# Design review: a minibinder against a Bacteroidota sugar epimerase

The target is a sugar epimerase from Bacteroidota, or possibly one domain of it: MSDTVTLINGNVFSDERGTLRFVNDFSFPDVKRFYQIIHPSTATIRAWQGHRVEHKYFYVVSGTFAVAWVKIDDWDHPSPALEAAYKVLTANSPAVLSVPPGYANGLKALEPDSVLMIYSNLTLEGSANDRWSFNPAWWLDWEALSVKTATI

The starting design is a minibinder of 83 residues: GDEEMQRKYEAGEVTDEEAFDYLQGVQRRMRDEAQRVPKEDKEELARIFDAFDFADDGQDYLAAFDVAREFVEFLERVRRRQQ

Predicted starting complex, target first:
């Protein structure tokens, strides 16, 4: 696996019986759990959750999320001046964002009632000692994302 | 302690950043204590951690303090059974 953040693009097929959304290039033999985060509003930010060992994969089931990441320079005293990158993931353009160990992630729904699926290579028990919180006000202007999306 | 910081935060006497910094210390303590929890209790432990992280990540610090108290109560129950 790459030790960098990657986006694995999928596709959509529709006919009279319904819609198939798929990401056929995503292979996850080491995935041990998944969970969903549902955000009713676009106001909530979840940041920053760091992992030194855990590999997480993000997929939007419904709606739209911004998923951000930051490579952590010093796990005890990270610089407040690090720069985040992000991707806007939407259900209508299926893709899996692969975030390897060494990064913190942040999340914001850009549509109401958005649903984000998260896969992990660790069990919940195995992940318990790999949780690192960082100040949500650092590294990304979350409000700028909301303004650009909400008015259209 | 935890209860005093929670009361101050609820009363508006400490900022969100101060509550966040305190709860980072709580999270570190929870990680340290988790290493001593018996195998049969680790599933409940993991659910408590998940609840804490979910509240903390979403800046619901009052909920995070509530879960931290649940963690302390959980540890006391485990310790009593080990005696």
């Amino acid at each position: 696996m790459s030790d960098t953040v990657t986006l694995i693009n999928g596709n959509v097929f529709s006919d009279e019986r319904g819609t198939l959304r798929f990401v056929n290039d995503f292979s996850f033999p080491d995935v041990k759990r998944f969970y969903q985060i549902i955000h009713p509003s676009t106001a909530t930010i979840r940041a920053w959750q760091g992992h030194r060992v855990e590999h997480k994969y993000f997929y939007v089931v419904s709606g739209t999320f911004a998923v951000a990441w930051v490579k952590i320079d010093d796990w005890d005293h990270p610089s407040p001046a690090l720069e985040a990158a992000y991707k806007v993931l939407t259900a209508n353009s299926p893709a899996v964002l692969s975030v390897p160990p060494g990064y913190a992630n942040g999340l914001k729904a850009l549509e109401p009632d958005s649903v984000l699926m998260i896969y992990s290579n660790l069990t919940l028990e195995g992940s318990a000692n790999d949780r690192w919180s960082f100040n949500p006000a650092w590294w990304l202007d979350w409000e700028a994302l909301s303004v650009k999306t909400a008015t259209i | 302690g935890d209860e005093e910081m929670q009361r101050k935060y609820e009363a508006g006497e400490v900022t969100d950043e101060e509550a966040f910094d305190y709860l980072q210390g709580v999270q570190r303590r929870m990680r340290d204590e988790a290493q001593r929890v018996p195998k049969e209790d680790k599933e409940e432990l993991a659910r408590i951690f998940d609840a804490f992280d979910f509240a903390d990540d979403g800046q619901d610090y009052l909920a995070a303090f509530d879960v931290a108290r649940e963690f302390v109560e959980f540890l006391e129950r485990v310790r009593r059974r080990q005696q």

All structures and binding effects described here come from computation, and none has been measured.

The site combines two stretches of the target. One runs from a helix bearing Leu124, Glu125 and Ala128, through Asn129 and the strand from Arg131 to Phe134, into a loop at Asn135 and Pro136. The other runs from Ile45 to Gln49. The binder meets them with helix 2, helix 3 and the loop that follows.

Each round mutates the template, meaning the best design so far, and is judged against it. Mutated residues always belong to the binder.

## Helices 2 and 3 along target residues 124 to 136

Round 1 puts isoleucine in place of Ala46. Predicted binding strength for this variant is lower than for the template. Ala46, in helix 3, rests against target Leu124, and the variant cannot be placed reliably on the target. A larger hydrophobic group might seem a natural partner for leucine, but the space may suit only a small one, and β-branched isoleucine is also less comfortable in a helix.

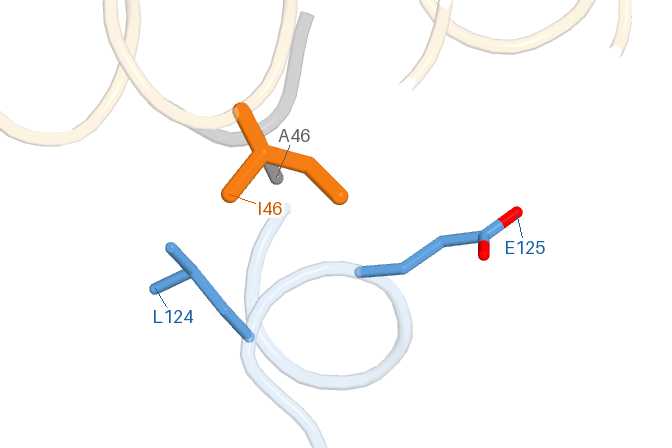
Isoleucine in place of Ala46, near target Leu124 and Glu125, with the old side chain gray, the new one orange and target residues blue. Dashes in these pictures mark polar contacts in a single prediction; a bond that most other predictions lack is treated as absent in the text.

Round 2 combines leucine in place of Phe20 with isoleucine in place of Gln27. What the pair produces in the prediction is much weaker binding. In the template, the Phe20 ring lies across target Ser133, Phe134, Asn135 and Pro136, while Gln27 hydrogen-bonds to that serine. The variant has no dependable pose. Leucine offers less flat surface and isoleucine has no polar group, so either mutation could be responsible.

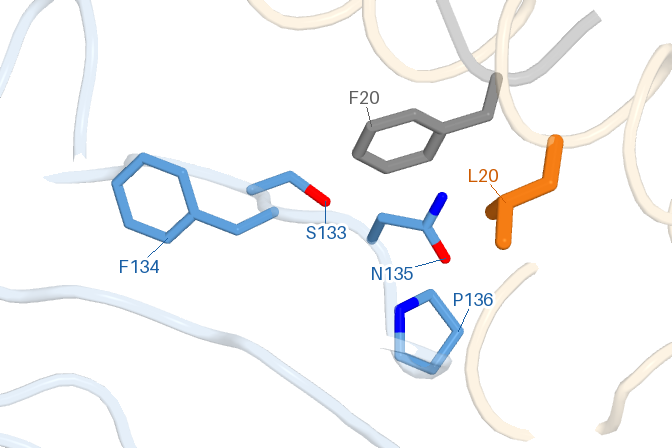
Leucine in place of Phe20, with target Ser133, Phe134, Asn135 and Pro136.

Round 3 brings serine in place of Gln24, phenylalanine in place of Arg31 and glutamate in place of Asp50. With all three present, the binder's hold is expected to loosen sharply. Gln24 and Arg31 hydrogen-bond to the target backbone at Ser133 and Arg131 respectively, and Asp50 forms a salt bridge with target Arg131. Serine is probably too short for the first bond and phenylalanine cannot make the second, but the variant's placement is uncertain and the effects cannot be separated.

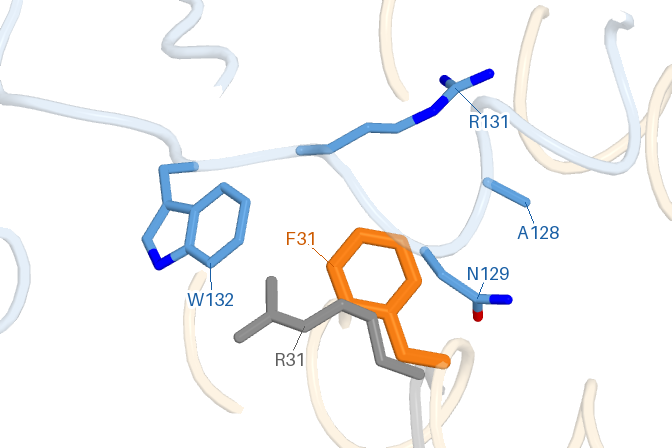
Phenylalanine in place of Arg31, with target Ala128, Asn129, Arg131 and Trp132.

Round 4 tries proline in place of Phe20, histidine in place of Gln24 and tyrosine in place of Gln35. Computed binding strength falls far below the template's. Gln35 has no steady partner at this stage, whereas the other two engage the target around Ser133. No trustworthy complex emerges. Proline removes the aromatic ring and may distort helix 2, which makes it a plausible suspect, though not an isolated one.

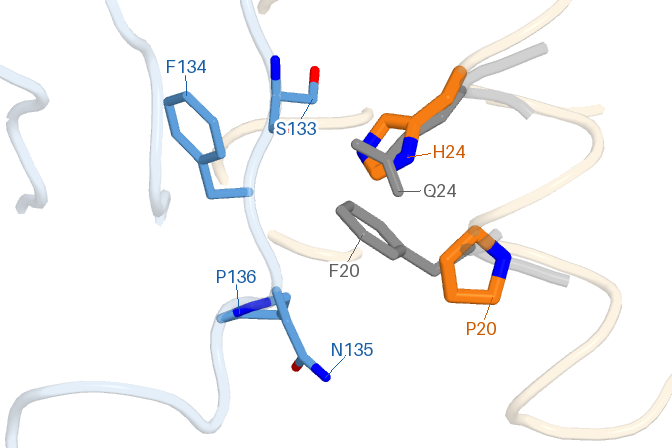
Proline in place of Phe20 and histidine in place of Gln24, laid onto the template's pose beside target Ser133 to Pro136.

Round 5 puts leucine in place of Glu17, and the modelled result is weaker binding. Glu17 only grazes target Asn135, and the variant's position is unresolved, so the contacts do not explain the loss.

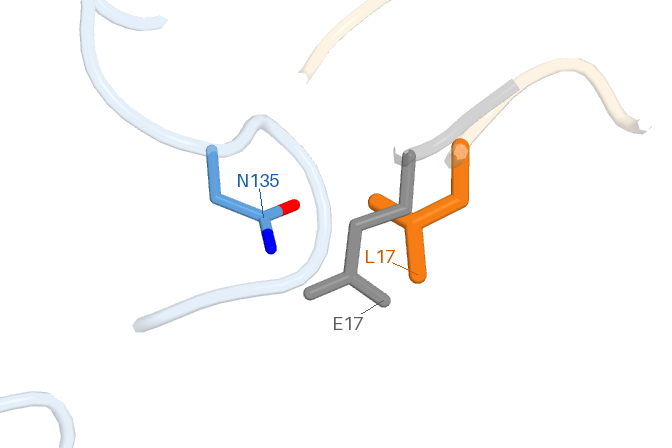
Leucine in place of Glu17, with target Asn135.

Round 6 tests tyrosine in place of Gln24. With tyrosine there, the hold on the target is predicted to loosen greatly. The slim glutamine amide bonds to the backbone of target Ser133. Although the variant yields no reliable structure to inspect, a rigid, bulky ring is unlikely to reproduce that geometry.

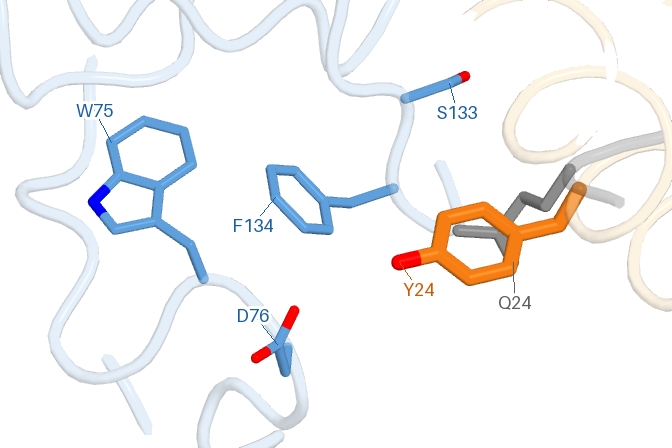
Tyrosine in place of Gln24, with target Trp75, Asp76, Ser133 and Phe134.

## The end of helix 3 and target residues 45 to 49

Round 7 puts serine in place of Gly58. Binding for this variant seems, by computation, far weaker than for the template. Gly58 lightly brushes target Ile45 and Arg46, and the serine variant finds no settled pose. Glycine may allow a close approach here, or a backbone turn at the helix end that other residues adopt poorly.

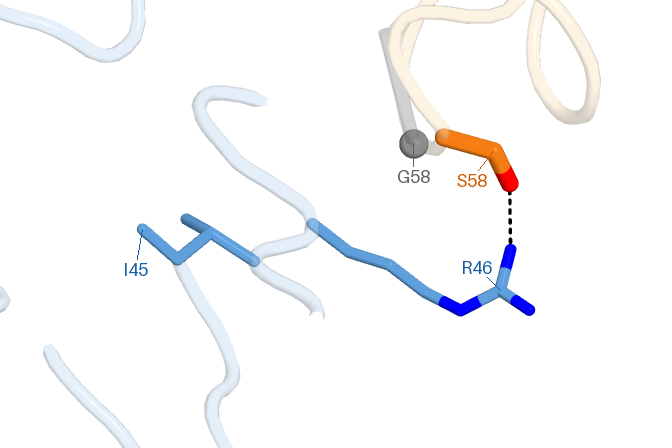
Serine in place of Gly58, with target Ile45 and Arg46.

Round 8 tries alanine in place of Gly58. What it produces is much weaker predicted binding, again without a credible placement beside target Ile45 and Arg46. Alanine adds only a methyl group, so the trouble with serine is probably not its hydroxyl. Having any side chain here appears costly.

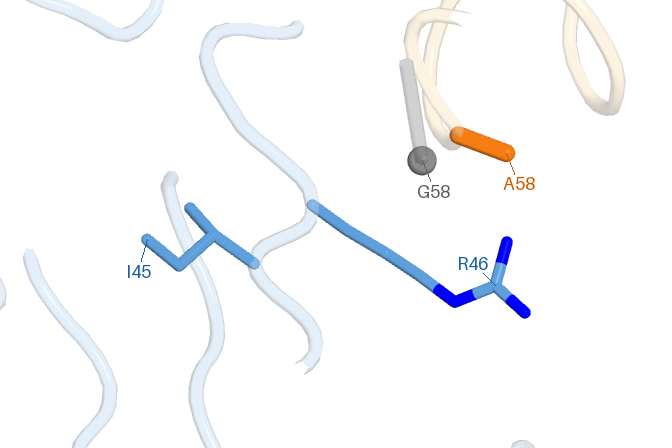
Alanine in place of Gly58, with target Ile45 and Arg46.

Round 9 puts isoleucine in place of Phe54. With this mutation, the binder's grip is expected to slacken greatly. Phe54 lies against target Arg46 and hydrogen-bonds to it through the binder's backbone. The variant's arrangement is uncertain, but an aromatic face suits the flat guanidinium group of arginine, and hydrophobicity alone may be no substitute.

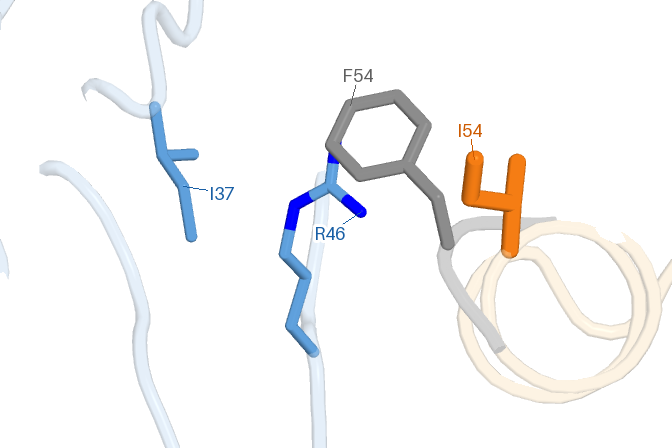
Isoleucine in place of Phe54, with target Ile37 and Arg46.

Round 10 pairs leucine in place of Arg47 with glycine in place of Gln59. Modelled binding strength is lower than for the template, which remains the starting design. Binder Arg47 hardly reaches target Leu124, while Gln59 bonds to the backbone of target Ile45 and leans on target Pro136. Removing the glutamine side chain is the likelier cause, though the variant has no clear pose and neither mutation is tested alone.

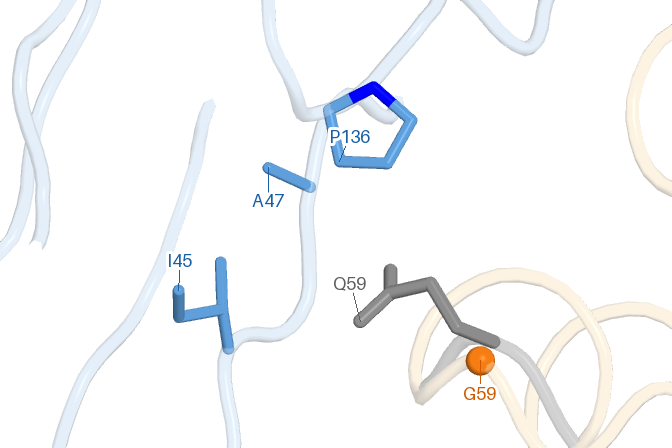
Glycine in place of Gln59, with target Ile45, Ala47 and Pro136.

Round 11 introduces glutamate in place of Asp50 and asparagine in place of Asp57. Together they produce tighter predicted binding, and the variant becomes the template. Glu50 stays against target Leu124 but lacks the aspartate's salt bridge to target Arg131. Asp57 has a backbone-to-backbone bond with target Ala47 and a hydrogen bond to target Gln49, whereas Asn57 here only skims that stretch and target Ser133.

These contacts do not account for the gain. A neutral amide may be easier to bury than a carboxylate, and glutamate generally favors helices more than aspartate does, but the credit belongs to the pair.

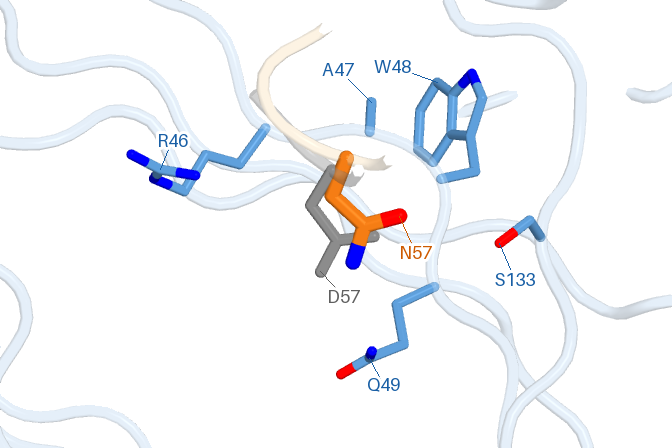
Asparagine in place of Asp57, with target Arg46, Ala47, Trp48, Gln49 and Ser133.

## Both helices across the target's strands

Round 12 sets methionine in place of Gln24, tyrosine in place of Phe49 and glycine in place of Phe54. With these present, the computed hold loosens severely, and no convincing complex forms. Methionine gives up the amide that bonds to target Ser133, tyrosine adds a hydroxyl where Phe49 meets target Ala128 and Arg131, and glycine removes the ring beside target Arg46. Any of them could contribute.

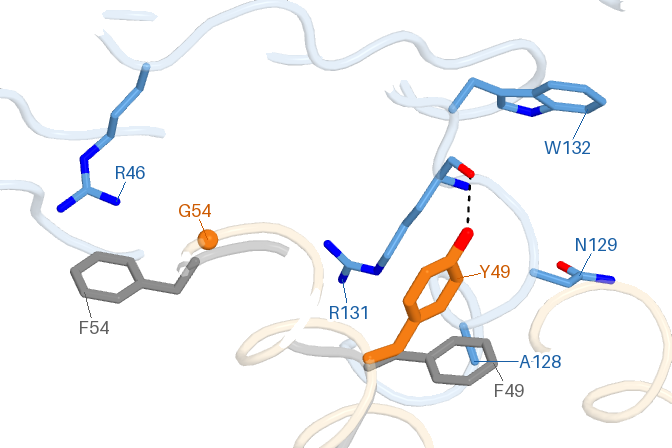
Tyrosine in place of Phe49 and glycine in place of Phe54, with target Arg46, Ala128, Asn129, Arg131 and Trp132.

Round 13 tests serine in place of Gly58 on the current template. Predicted binding strength is far lower than with glycine. The light touch on target Ile45 and Arg46 again gives way to an undetermined pose, so having asparagine next door at position 57 does not appear to relax the preference.

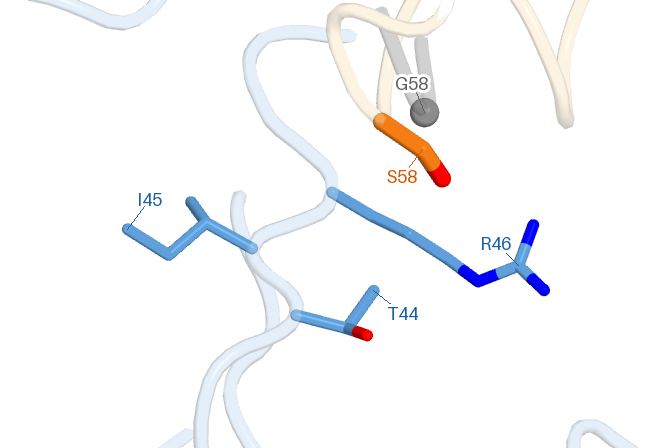
Serine in place of Gly58, with target Thr44, Ile45 and Arg46.

Round 14 puts lysine in place of Gln24. What lysine produces is weaker modelled binding. The hydrogen bond to the backbone of target Ser133 disappears, leaving only a glancing contact. Read alongside tyrosine in round 6, this suggests that carrying a hydrogen-bonding group is not enough, and that the reach and shape of glutamine matter.

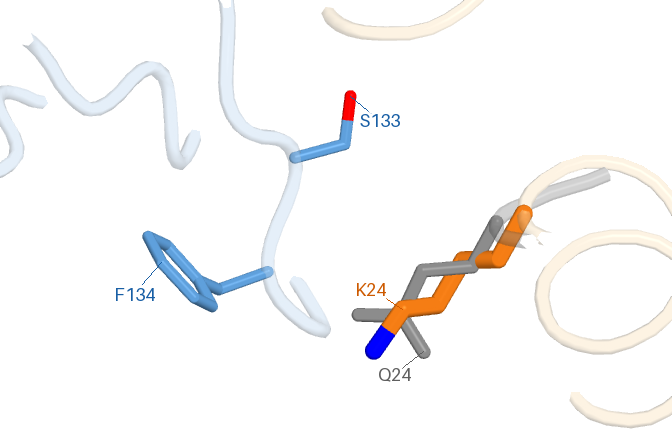
Lysine in place of Gln24, with target Ser133 and Phe134.

Round 15 puts methionine in place of Phe49. Provided methionine is present, the binder's hold is predicted to tighten, and the mutation is carried forward. Met49 covers target Ala128 and Arg131, as the ring does. Elsewhere, binder Ala34 now settles against target Ala128, and binder Asn57 against target Arg46. A flexible nonpolar chain may let both helices seat more closely.

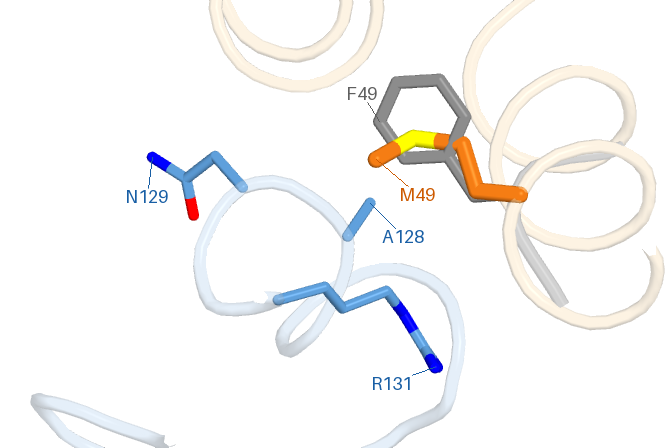
Methionine in place of Phe49, with target Ala128, Asn129 and Arg131.

## Around target Asn129 and Glu125

Round 16 tries leucine in place of Arg31. Computed binding strength is far lower than for the template. Arg31 stretches along target Asn129, Arg131 and Trp132 and bonds to the backbone of target Arg131. Leucine still touches the first two but loses the tryptophan and the hydrogen bond, and binder Ala34 loses its packing against target Ala128. The position appears to need both arginine's length and its polar tip.

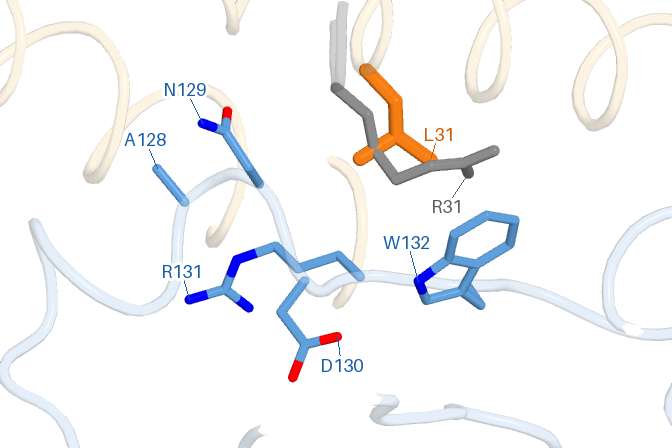
Leucine in place of Arg31, with target Ala128 to Trp132.

Round 17 combines glutamate in place of Gln35, glutamate in place of Lys39 and leucine in place of Glu43. The set produces tighter predicted binding, and all three enter the template. Gln35 by now rests on target Asn129, and Glu35 keeps that contact while adding a hydrogen bond, a natural pairing of carboxylate and amide. Position 39 has no steady partner before or after, position 43 stays at the fringe of target Glu125, and binder Asn57 loses its packing against target Arg46. The new bond is the most visible explanation, but no variant isolates it.

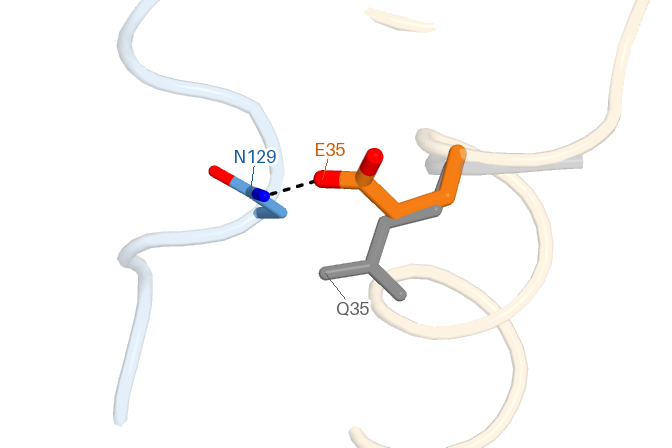
Glutamate in place of Gln35, with target Asn129.

## Helix 3 beside target Ser133 and Arg46

Round 18 puts leucine in place of Asp56. With leucine present, the hold on the target is expected to tighten, and this variant becomes the template. A hydrogen bond to target Ser133 is exchanged for packing against the same residue. Binder Phe54 also gains contact with target Ile37, and binder Asn57 with target Arg46 and Ala47. Shielding the aspartate's charge from water may cost more than its hydrogen bond repays.

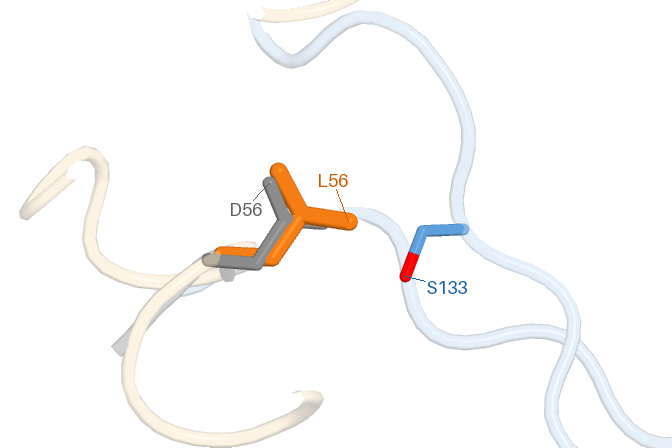
Leucine in place of Asp56, with target Ser133.

Round 19 pairs lysine in place of Leu43 with leucine in place of Gly58. Modelled binding strength is far lower than for the template, so neither is kept. Locally, faint contacts become firmer: Lys43 lies against target Glu125, as binder Ala46 now does, and Leu58 against target Arg46. However, Met49 loses its contact with target Arg131, and Phe54 loses both target Ile37 and its backbone bond to target Arg46. A side chain at 58 shifting helix 3 would fit the serine and alanine results, although the lysine may share responsibility.

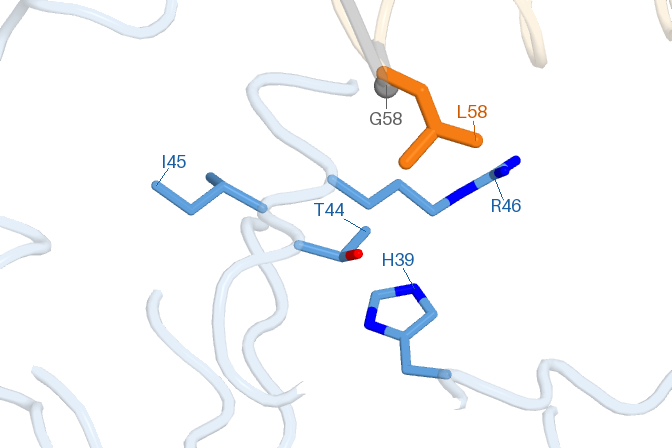
Leucine in place of Gly58, with target His39, Thr44, Ile45 and Arg46.

## The interface as a whole

The best design overall is the template from round 18: GDEEMQRKYEAGEVTDEEAFDYLQGVQRRMRDEAERVPEEDKLELARIMEAFDFALNGQDYLAAFDVAREFVEFLERVRRRQQ

It differs from the start by Glu35, Glu39, Leu43, Met49, Glu50, Leu56 and Asn57. Its predicted binding is far stronger than the starting design's, and its interface is modelled with confidence.

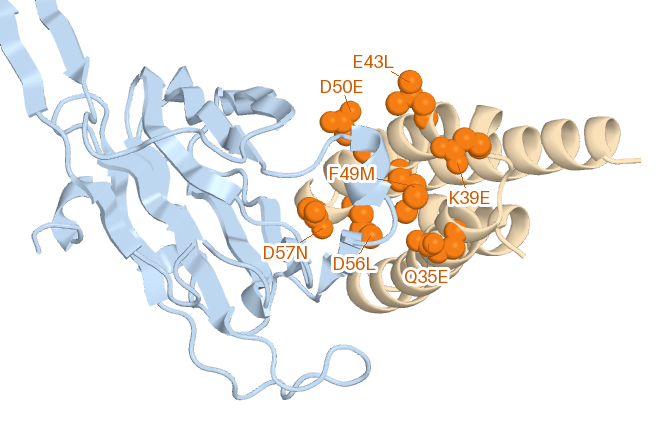
The whole final complex, with the target pale blue, the binder pale orange and the side chains that differ from the start as orange spheres.

On helix 2, the predictions favor polar side chains that reach the target's backbone: Gln24 for target Ser133 and Arg31 for target Arg131, each supported by single mutations. Gln27 also bonds to target Ser133, and the Phe20 ring covers target Ser133 to Pro136, though both are changed only alongside other residues. The same caution applies to Glu35 and its bond to target Asn129.

On helix 3, they favor small Ala46 against target Leu124, flexible Met49 over target Ala128 and Arg131, aromatic Phe54 against target Ile37 and Arg46, and nonpolar Leu56 on target Ser133. Glu50 and Asn57 are favored as a pair, and in the final complex Asn57 bonds to target Ser133 and, backbone to backbone, to target Ala47. Gln59 keeps its bond to the backbone of target Ile45. The salt bridge from binder Asp53 to target Arg131 is untested, as is the separate effect of binder Glu39, which ends up near the like charge of target Glu125.

The predictions argue against replacing Gln24, shortening Arg31, putting isoleucine at 46 or 54, or exchanging Glu17 for leucine. They also consistently favor glycine at 58: it scarcely touches the target, yet every variant with a side chain there is predicted to bind far more weakly.